The target is a sulfatase-modifying factor enzyme-like domain-containing protein from Verrucomicrobiae: MMPACVEIPPGRFLMGGSPDDKFANATEYPRVEVTIANSFFLSTDPISVSYWSACPYTYTKESDPTLPVTEVSWDEAVSYCDWLSEISGDTWRLPEEQEWEYACRAGTNTPFSTGDMIEPDQANYLYSEYGETVGTGSLTAPGSYAPNAFGLHDMHGNVCEWTATSWSSTNDSSSPLDSERKTIRGGGWDYLPRMLRSSWRDGVPHYTRRDNLGFRVLREAS

The starting design is a 91-residue minibinder: MNYDKMTEEELFEEAKKIIVDAAKEFVKKRDLDSEEELQRAADEFIEYMYQRFAKAPKAMRKTFRFFMASFDNDDERKKYVLKLMRKVLKE

Predicted structure:
């Protein structure tokens, strides 16, 4: 069973935080023009427990099979993609963070694909910027929130998502690459809104497993 | 410990105490002779704390998550942990 995908068109975009985004931090700069030369297919949702469990190289999760799989390392996510590639004959992988951000923005330059702000009925996150509980306090099933303009769900919130990209503390080559860390995007169910922004990024060790951290998959165009 | 009867401030201070005590134990079990070793230990400690608090009662889990979410990213969390570890090593 292959994950449902949408085709993401080629294009150009400005990656990174705008100068007037009061929440953008130094790791989201400089802004860089990125060219996505070829279309690719991106899974509409984060990989669910049911899809994860179909892989013979994984262990069975005891959570609701419709929810996103979490507590999976970068290495395990890569192994899942390798398995998909093996059984399909296509190239499946984690998105690079440039591909992830392009897909998340879906043509927008605002802090969120929804505009300047995001609200609790648009994404699964837990706290207001003032620390008030506004979210569900747990993962949500696919389709709980409207998709972005590309038809992708949960690019903001619910689960943080692994990318293929090794961490660098800037968007360009001015900072050393840390191959022990992989870039995660999107924020999760237990976050504040500023960490759901399209340009928000974080680097964590590749072996990290957290209950707010999963992934979605990319299939290359043939 | 009855976390359900504690104020948010009391929970926050208790979470900080747990982190400090865990850092003392963590540092004692490791040979931290170099900056590289200290940097690696900080990364491992962050992951250790996530795992430890995952088993904590609900009120403390929520407090810990808000505390961790108050940092913009893992680099900022790591700066906090490194400062803590260096302080513990001086003791």
């Amino acid at each position: 069973m292959m994950p449902a995908c949408v085709e993401i068109p080629p294009g150009r975009f400005l990656m990174g935080g705008s100068p007037d985004d009061k929440f953008a931090n130094a790791t989201e700069y400089p802004r860089v023009e990125v060219t996505i030369a070829n279309s690719f297919f991106l899974s509409t949702d984060p990989i669910s427990v049911s899809y994860w469990s179909a892989c013979p190289y994984t262990y069975t999760k005891e959570s609701d099979p419709t929810l996103p799989v979490t507590e999976v390392s970068w290495d395990e996510a890569v192994s899942y993609c390798d398995w998909l590639s093996e059984i399909s004959g296509d190239t499946w992988r984690l998105p690079e963070e440039q591909e992830w951000e392009y897909a998340c923005r879906a043509g927008t330059n605002t802090p969120f694909s929804t505009g300047d702000m995001i609200e609790p009925d648009q994404a699964n996150y837990l706290y207001s910027e003032y620390g008030e509980t506004v979210g569900t306090g747990s993962l949500t099933a696919p389709g709980s929130y409207a998709p972005n303009a590309f038809g992708l769900h949960d690019m903001h919130g619910n689960v943080c998502e692994w990318t293929a990209t090794s961490w660098s503390s800037t968007n360009d080559s001015s900072s050393p690459l840390d191959s022990e860390r992989k870039t995660i995007r999107g924020g999760g169910w237990d976050y504040l809104p500023r960490m759901l922004r399209s340009s928000w990024r974080d680097g964590v060790p590749h072996y990290t497993r957290r209950d707010n951290l999963g992934f979605r998959v990319l299939r290359e165009a043939s | 410990m009855n976390y359900d009867k504690m104020t948010e401030e009391e929970l926050f201070e208790e979470a900080k105490k747990i982190i400090v005590d865990a850092a003392k134990e963590f540092v004692k079990k490791r040979d931290l002779d170099s900056e590289e070793e200290l940097q690696r230990a900080a990364d491992e400690f962050i992951e250790y704390m996530y795992q430890r608090f995952a088993k904590a009662p609900k009120a403390m889990r929520k407090t810990f998550r808000f505390f961790m979410a108050s940092f913009d990213n893992d680099d900022e969390r790591k700066k906090y942990v490194l400062k803590l570890m260096r302080k513990v090593l001086k003791e």

The site is mostly loops, with a few strand and helix residues. The binder's helix 2 lies along target residues P205 to R210. Helix 3 meets the target's Y127, W189, D190 and D211, while the following loop and helix 4 reach its R181, R194 and D202. Every structure and outcome here is a model's prediction, and none has been measured.

Mutations are always in the binder, and any residue numbered above 91 is the target's. Each variant is built on and compared with the incumbent, the best design so far.

What would you expect E47->A to do to binding? Probably weaken it, the model says. In helix 2, E47 rests against the target's T208 and forms a salt bridge with R210. Alanine, short and uncharged, keeps neither contact, which likely explains the drop. E47 stays.

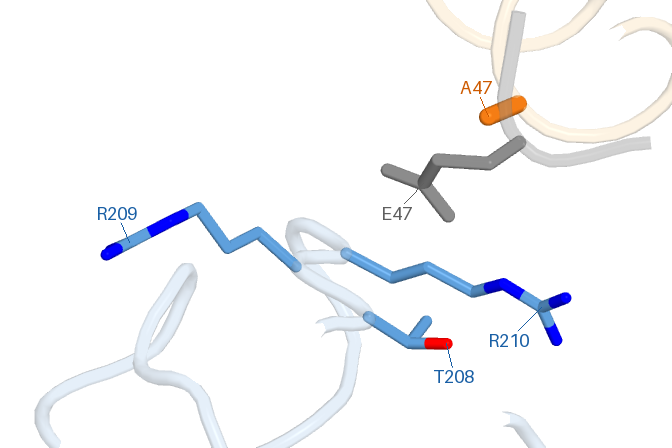
E47->A near target T208 and R210, with the old side chain gray, the new one orange and target residues blue. Here and below, any dashes link polar atoms that lie close in one sampled model; the discussion ignores those that don't recur across predictions.

Is F66->Y a predicted upgrade over the incumbent? No, it's a sideways move. Either ring on helix 3 sits against the target's Y127, G131 and L192, and the added hydroxyl finds no steady partner. Elsewhere, binder D74 loses its salt bridge to R181. The incumbent stands.

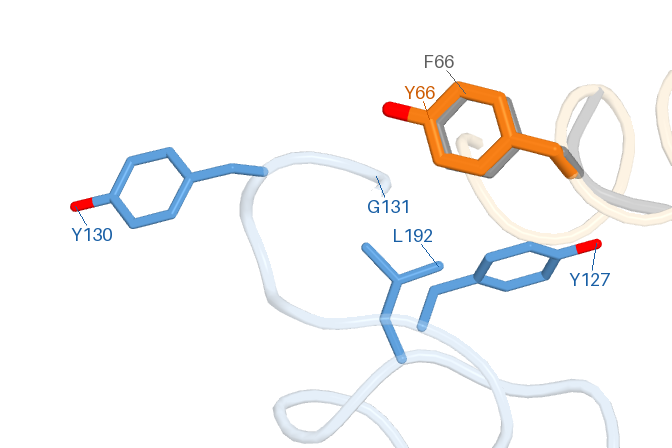
F66->Y beside target Y127, G131 and L192.

How does modelled binding shift, if at all, with E47->D? It holds level, and the variant is not adopted. The shorter acid loses T208 but still pairs with R210, while the target's R181 trades binder D43 and D74 for D75. Set beside the alanine result, this suggests that charge matters more than reach at position 47.

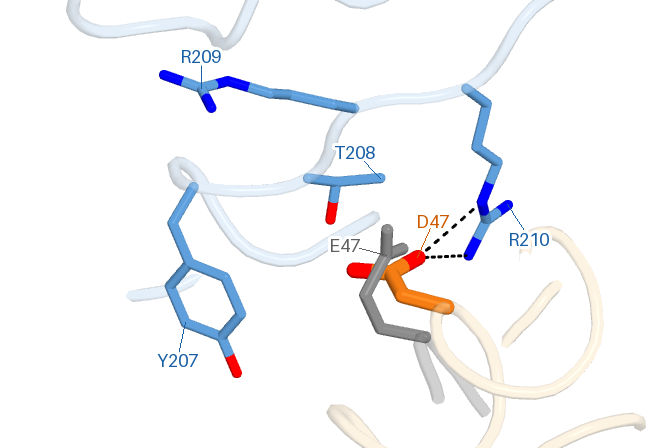
E47->D beside target T208 and R210.

Is predicted binding preserved, improved or reduced following A69->H? Improved. On helix 3, alanine only grazes the target. Histidine settles against D190, Y191 and M195 and hydrogen-bonds to the D190 backbone, apparently putting spare room to use. Binder D75 also gains a hydrogen bond to W167, though D72 loses its salt bridge to R194. H69 joins the incumbent.

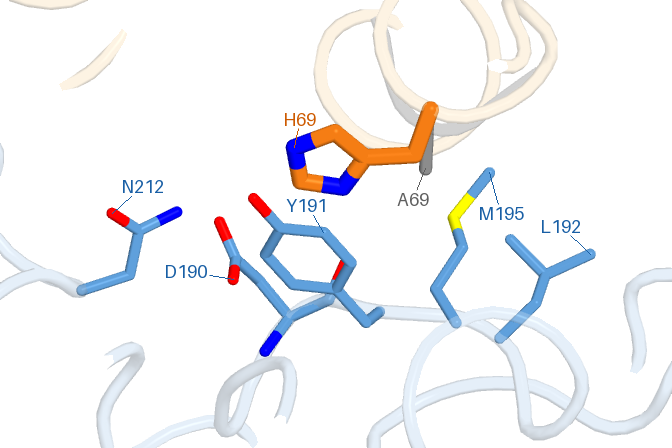
A69->H among target D190, Y191 and M195.

What should E44->R + N73->Q do to binding? The prediction is that they strengthen it, and both are carried forward. On helix 2, arginine leans on the target's Y207, which glutamate only brushed. In the loop, the longer glutamine keeps D202, reaches W167 and hydrogen-bonds to the R201 backbone. Binder D72 also regains its salt bridge to R194. Extra reach may help at either position, but the credit cannot be divided.

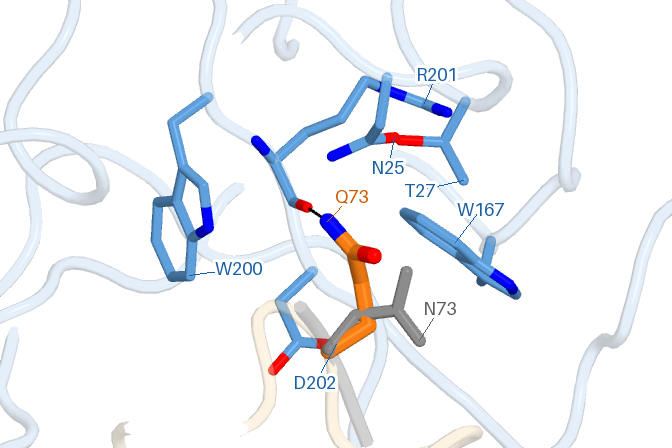
N73->Q near target W167, R201 and D202.

Does the model rate Q73->S + D74->K an upgrade? No, it's a steep downgrade, with no reliable placement on the target. In the incumbent, D74 at the start of helix 4 pairs with R181 and R210, so a lysine there would plausibly be repelled. Serine may also be too short to replace Q73's contacts. Either could contribute, and both are dropped.

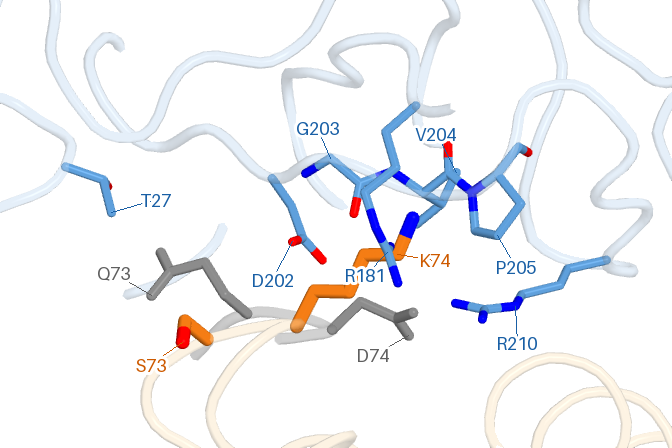
Q73->S + D74->K laid onto the incumbent's pose, near target R181, D202 and R210.

Which way does predicted binding move with R61->K + D74->Q? Upward, making a new incumbent. On helix 3, R61 had no lasting contact, whereas lysine lies against the target's W189 and forms a salt bridge with D211. Q74 gives up the aspartate's salt bridges but hydrogen-bonds to R210, keeping its V204 contact and its backbone bond to D202. It also removes a negative charge from beside that acidic residue. Both changes look useful, though neither is tested alone.

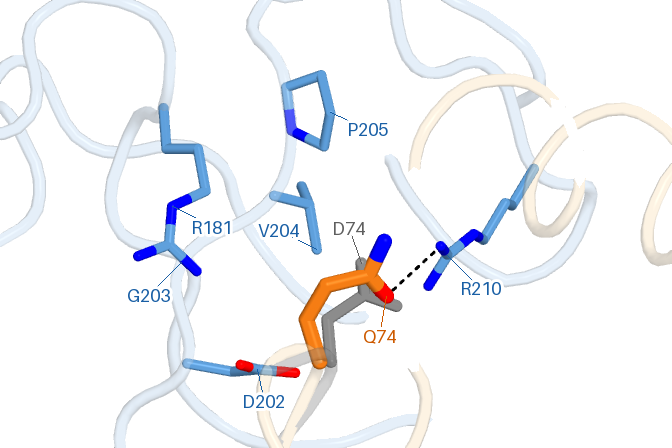
D74->Q among target R181, D202, V204 and R210.

Does D43->H + K62->F + K79->A preserve, improve or reduce computed binding? It improves it, and all three stay. H43 on helix 2 keeps the target's P205 and adds R181. F62 on helix 3 retains the backbone bond to Y127 and trades lysine's hydrogen bond to T133 for contact with L126, G137 and W189, a largely nonpolar patch that should suit a ring. Position 79 has no steady contact before or after. The gain belongs to the set.

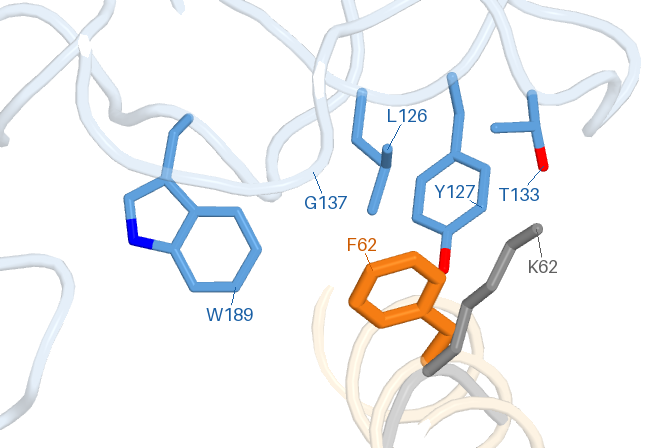
K62->F beside target L126, Y127, G137 and W189.

What would you expect from I46->F? Much weaker binding, by prediction, so I46 stays. Isoleucine just skims the target's R210, and phenylalanine makes no stable contact. Binder H43 loses R181, E47 loses its touch on T208, and D72 loses M195. The ring may disturb how helix 2 sits, but the contacts do not fully explain so large a fall.

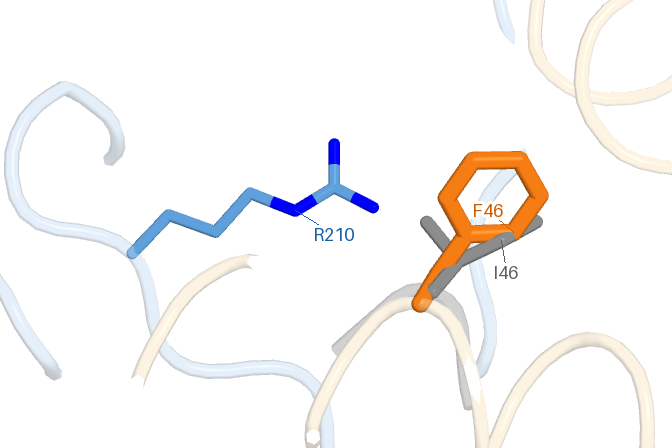
I46->F near target R210.

Is R40->K + A54->S an upgrade in the model? No, it's about even, and the incumbent remains. Both helix 2 positions are peripheral: before and after, 40 only brushes the target's Y207 and 54 its D211. These mild swaps seem to have little to disturb.

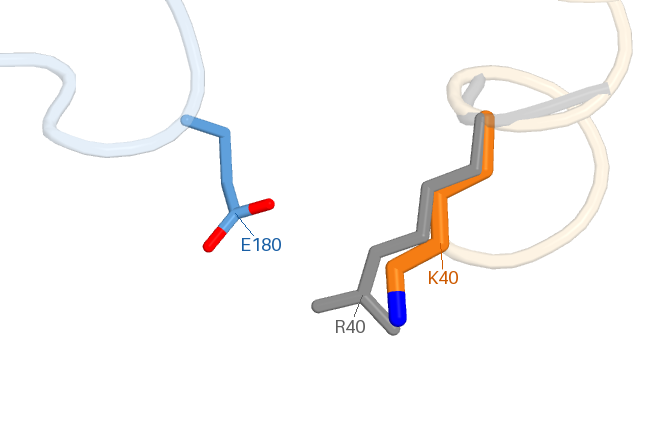
R40->K with target E180.

How does computed binding shift with R44->W + F66->S? It doesn't appreciably, and neither is kept. Tryptophan rests on the target's Y207 as arginine did. Serine still meets Y127 but loses G131 and L192. Unless the two effects cancel, the ring at 66 matters less than its contacts suggest.

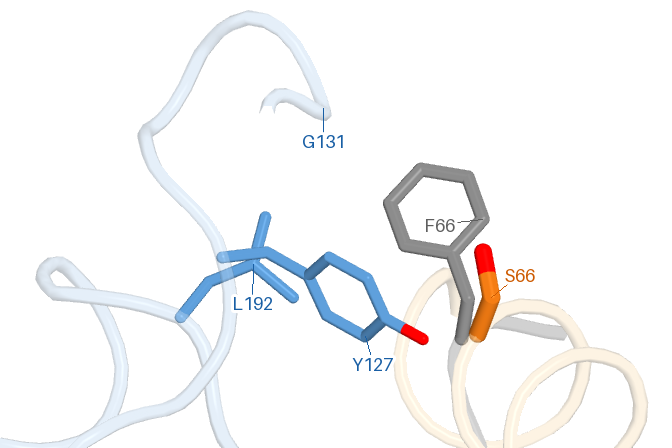
F66->S near target Y127, G131 and L192.

Is modelled binding preserved, improved or reduced after R44->H + F71->W? Preserved, with no change of incumbent. Histidine maintains contact with the target's Y207 and adds a hydrogen bond to it, to no evident benefit. Loop position 71 hardly reaches M195 with either ring.

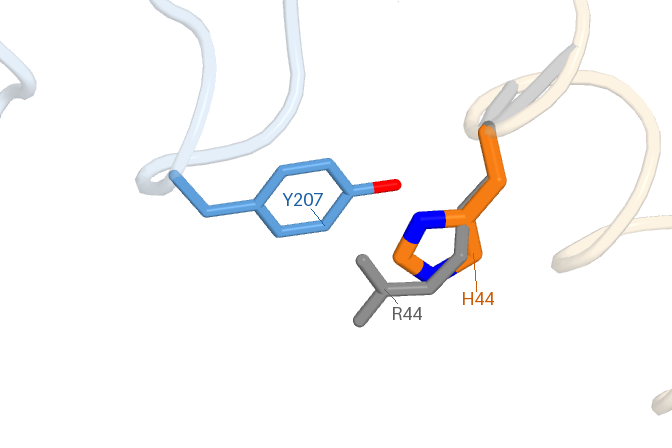
R44->H beside target Y207.

What might F66->K + H69->V do to binding? Probably nothing, according to the model, so both are set aside. Lysine keeps the target's Y127 and G131, loses L192 and hydrogen-bonds to the G131 backbone. Valine gives up D190 but nestles among Y127, Y191, L192 and M195, with its backbone bonding to R194. Nonpolar contact may make up for histidine's lost hydrogen bond.

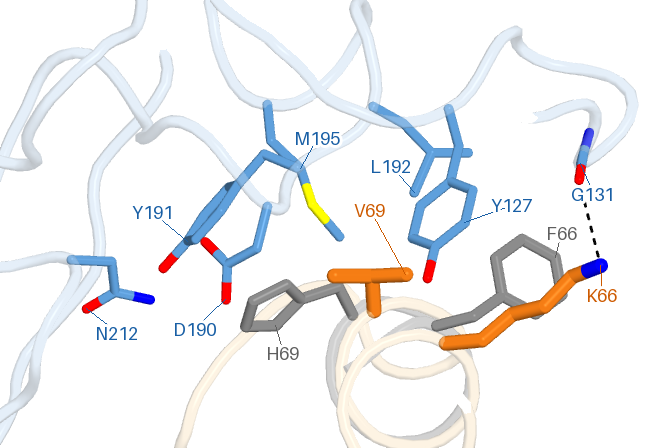
F66->K + H69->V among target Y127, G131, Y191, L192 and M195.

Is I46->L + F66->T a predicted step up? No, it's a step sideways, and the incumbent holds. Leucine loses isoleucine's faint touch on the target's R210. Threonine lets go of G131 and L192 but stays against Y127 and hydrogen-bonds to it. Once again, position 66 appears to accept a small polar residue.

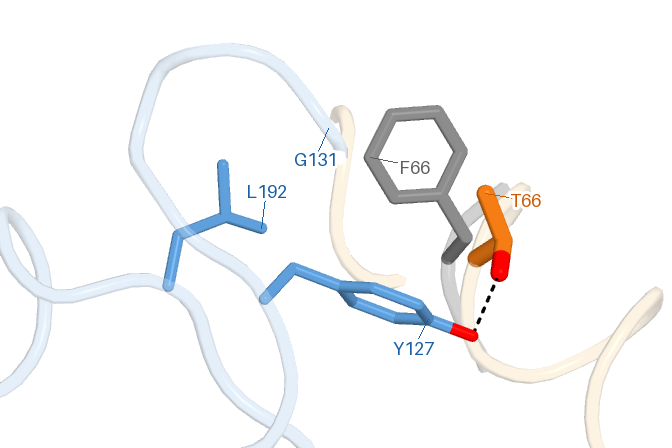
F66->T near target Y127, G131 and L192.

Where does predicted binding go with Y50->E + F62->W? Downward, so both are discarded. On helix 2, glutamate still lies against the target's R210, but forms no salt bridge to compensate for the missing ring. Tryptophan keeps L126, G137 and the backbone bond to Y127, yet loses W189, perhaps because it fits the patch less well. Either mutation could be responsible.

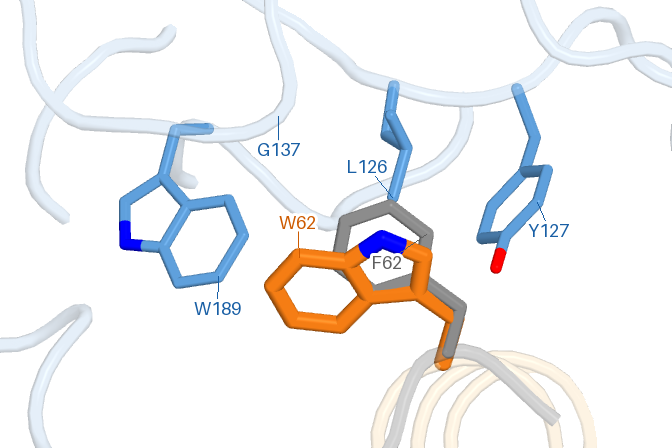
F62->W near target L126, Y127, G137 and W189.

Does I46->Y + E47->D preserve, improve or reduce modelled binding? It reduces it, and the incumbent stays. Tyrosine makes fuller contact with the target's R210, and binder Y50 gains a hydrogen bond to D211, but H43 loses R181. D47 keeps the salt bridge without reaching T208. Since E47->D alone was neutral in an earlier design, suspicion falls on the ring at 46, echoing phenylalanine.

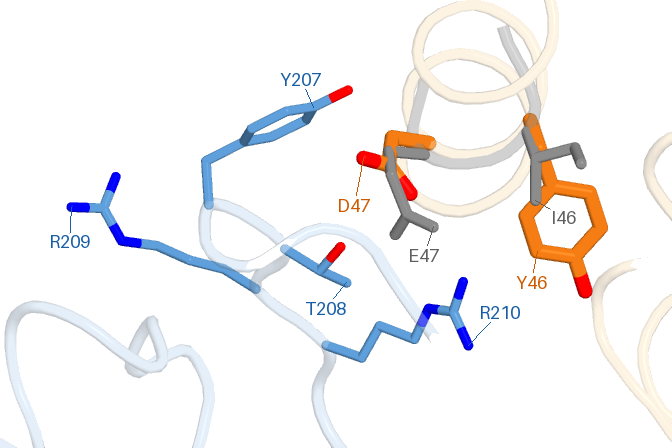
I46->Y + E47->D beside target T208 and R210.

What would you expect R65->L + F66->L to do? Weaken binding sharply, in the prediction, leaving no trustworthy pose. Neither is kept. R65 on helix 3 forms salt bridges with the target's D190 and D211, which leucine cannot do. F66 covers Y127, G131 and L192, but that position has accepted varied replacements, so losing the arginine is the likelier cause.

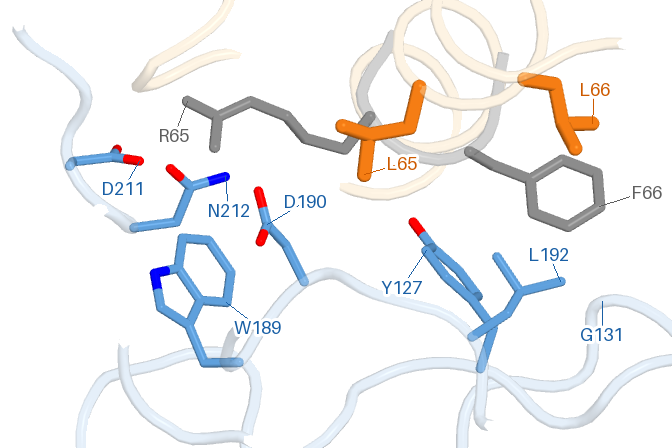
R65->L + F66->L laid onto the incumbent's pose, near target Y127, D190, L192 and D211.

The best design carries D43->H + E44->R + R61->K + K62->F + A69->H + N73->Q + D74->Q + K79->A. It has a confidently modelled interface and is predicted to bind far better than the start: MNYDKMTEEELFEEAKKIIVDAAKEFVKKRDLDSEEELQRAAHRFIEYMYQRFAKAPKAMKFTFRFFMHSFDQQDERKAYVLKLMRKVLKE

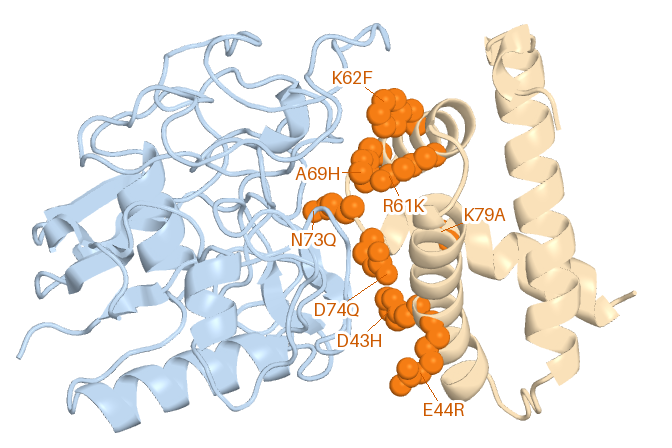
The final complex, with the target pale blue, the binder pale orange and side chains that differ from the start as orange spheres.

For this target, the predictions favor matched charges: an acid at binder position 47 for the target's R210, arginine at 65 for D190 and D211, and lysine at 61 beside D211. They also favor filling position 69, where histidine gives the only gain traced to a single mutation and valine is tolerated alongside K66.

With credit shared among mutations, they favor phenylalanine at 62 against L126 and W189, histidine at 43 by P205, and glutamines at 73 and 74 along the target's R201 to V204. Position 44 accepts several large side chains against Y207, and 66 is permissive.

The predictions argue against aromatic rings at 46 and against removing the acid at 47. Lysine at 74 and leucine at 65 are strong suspects, though each was tried only in a pair, and Y50 and F62 are safest left as they are.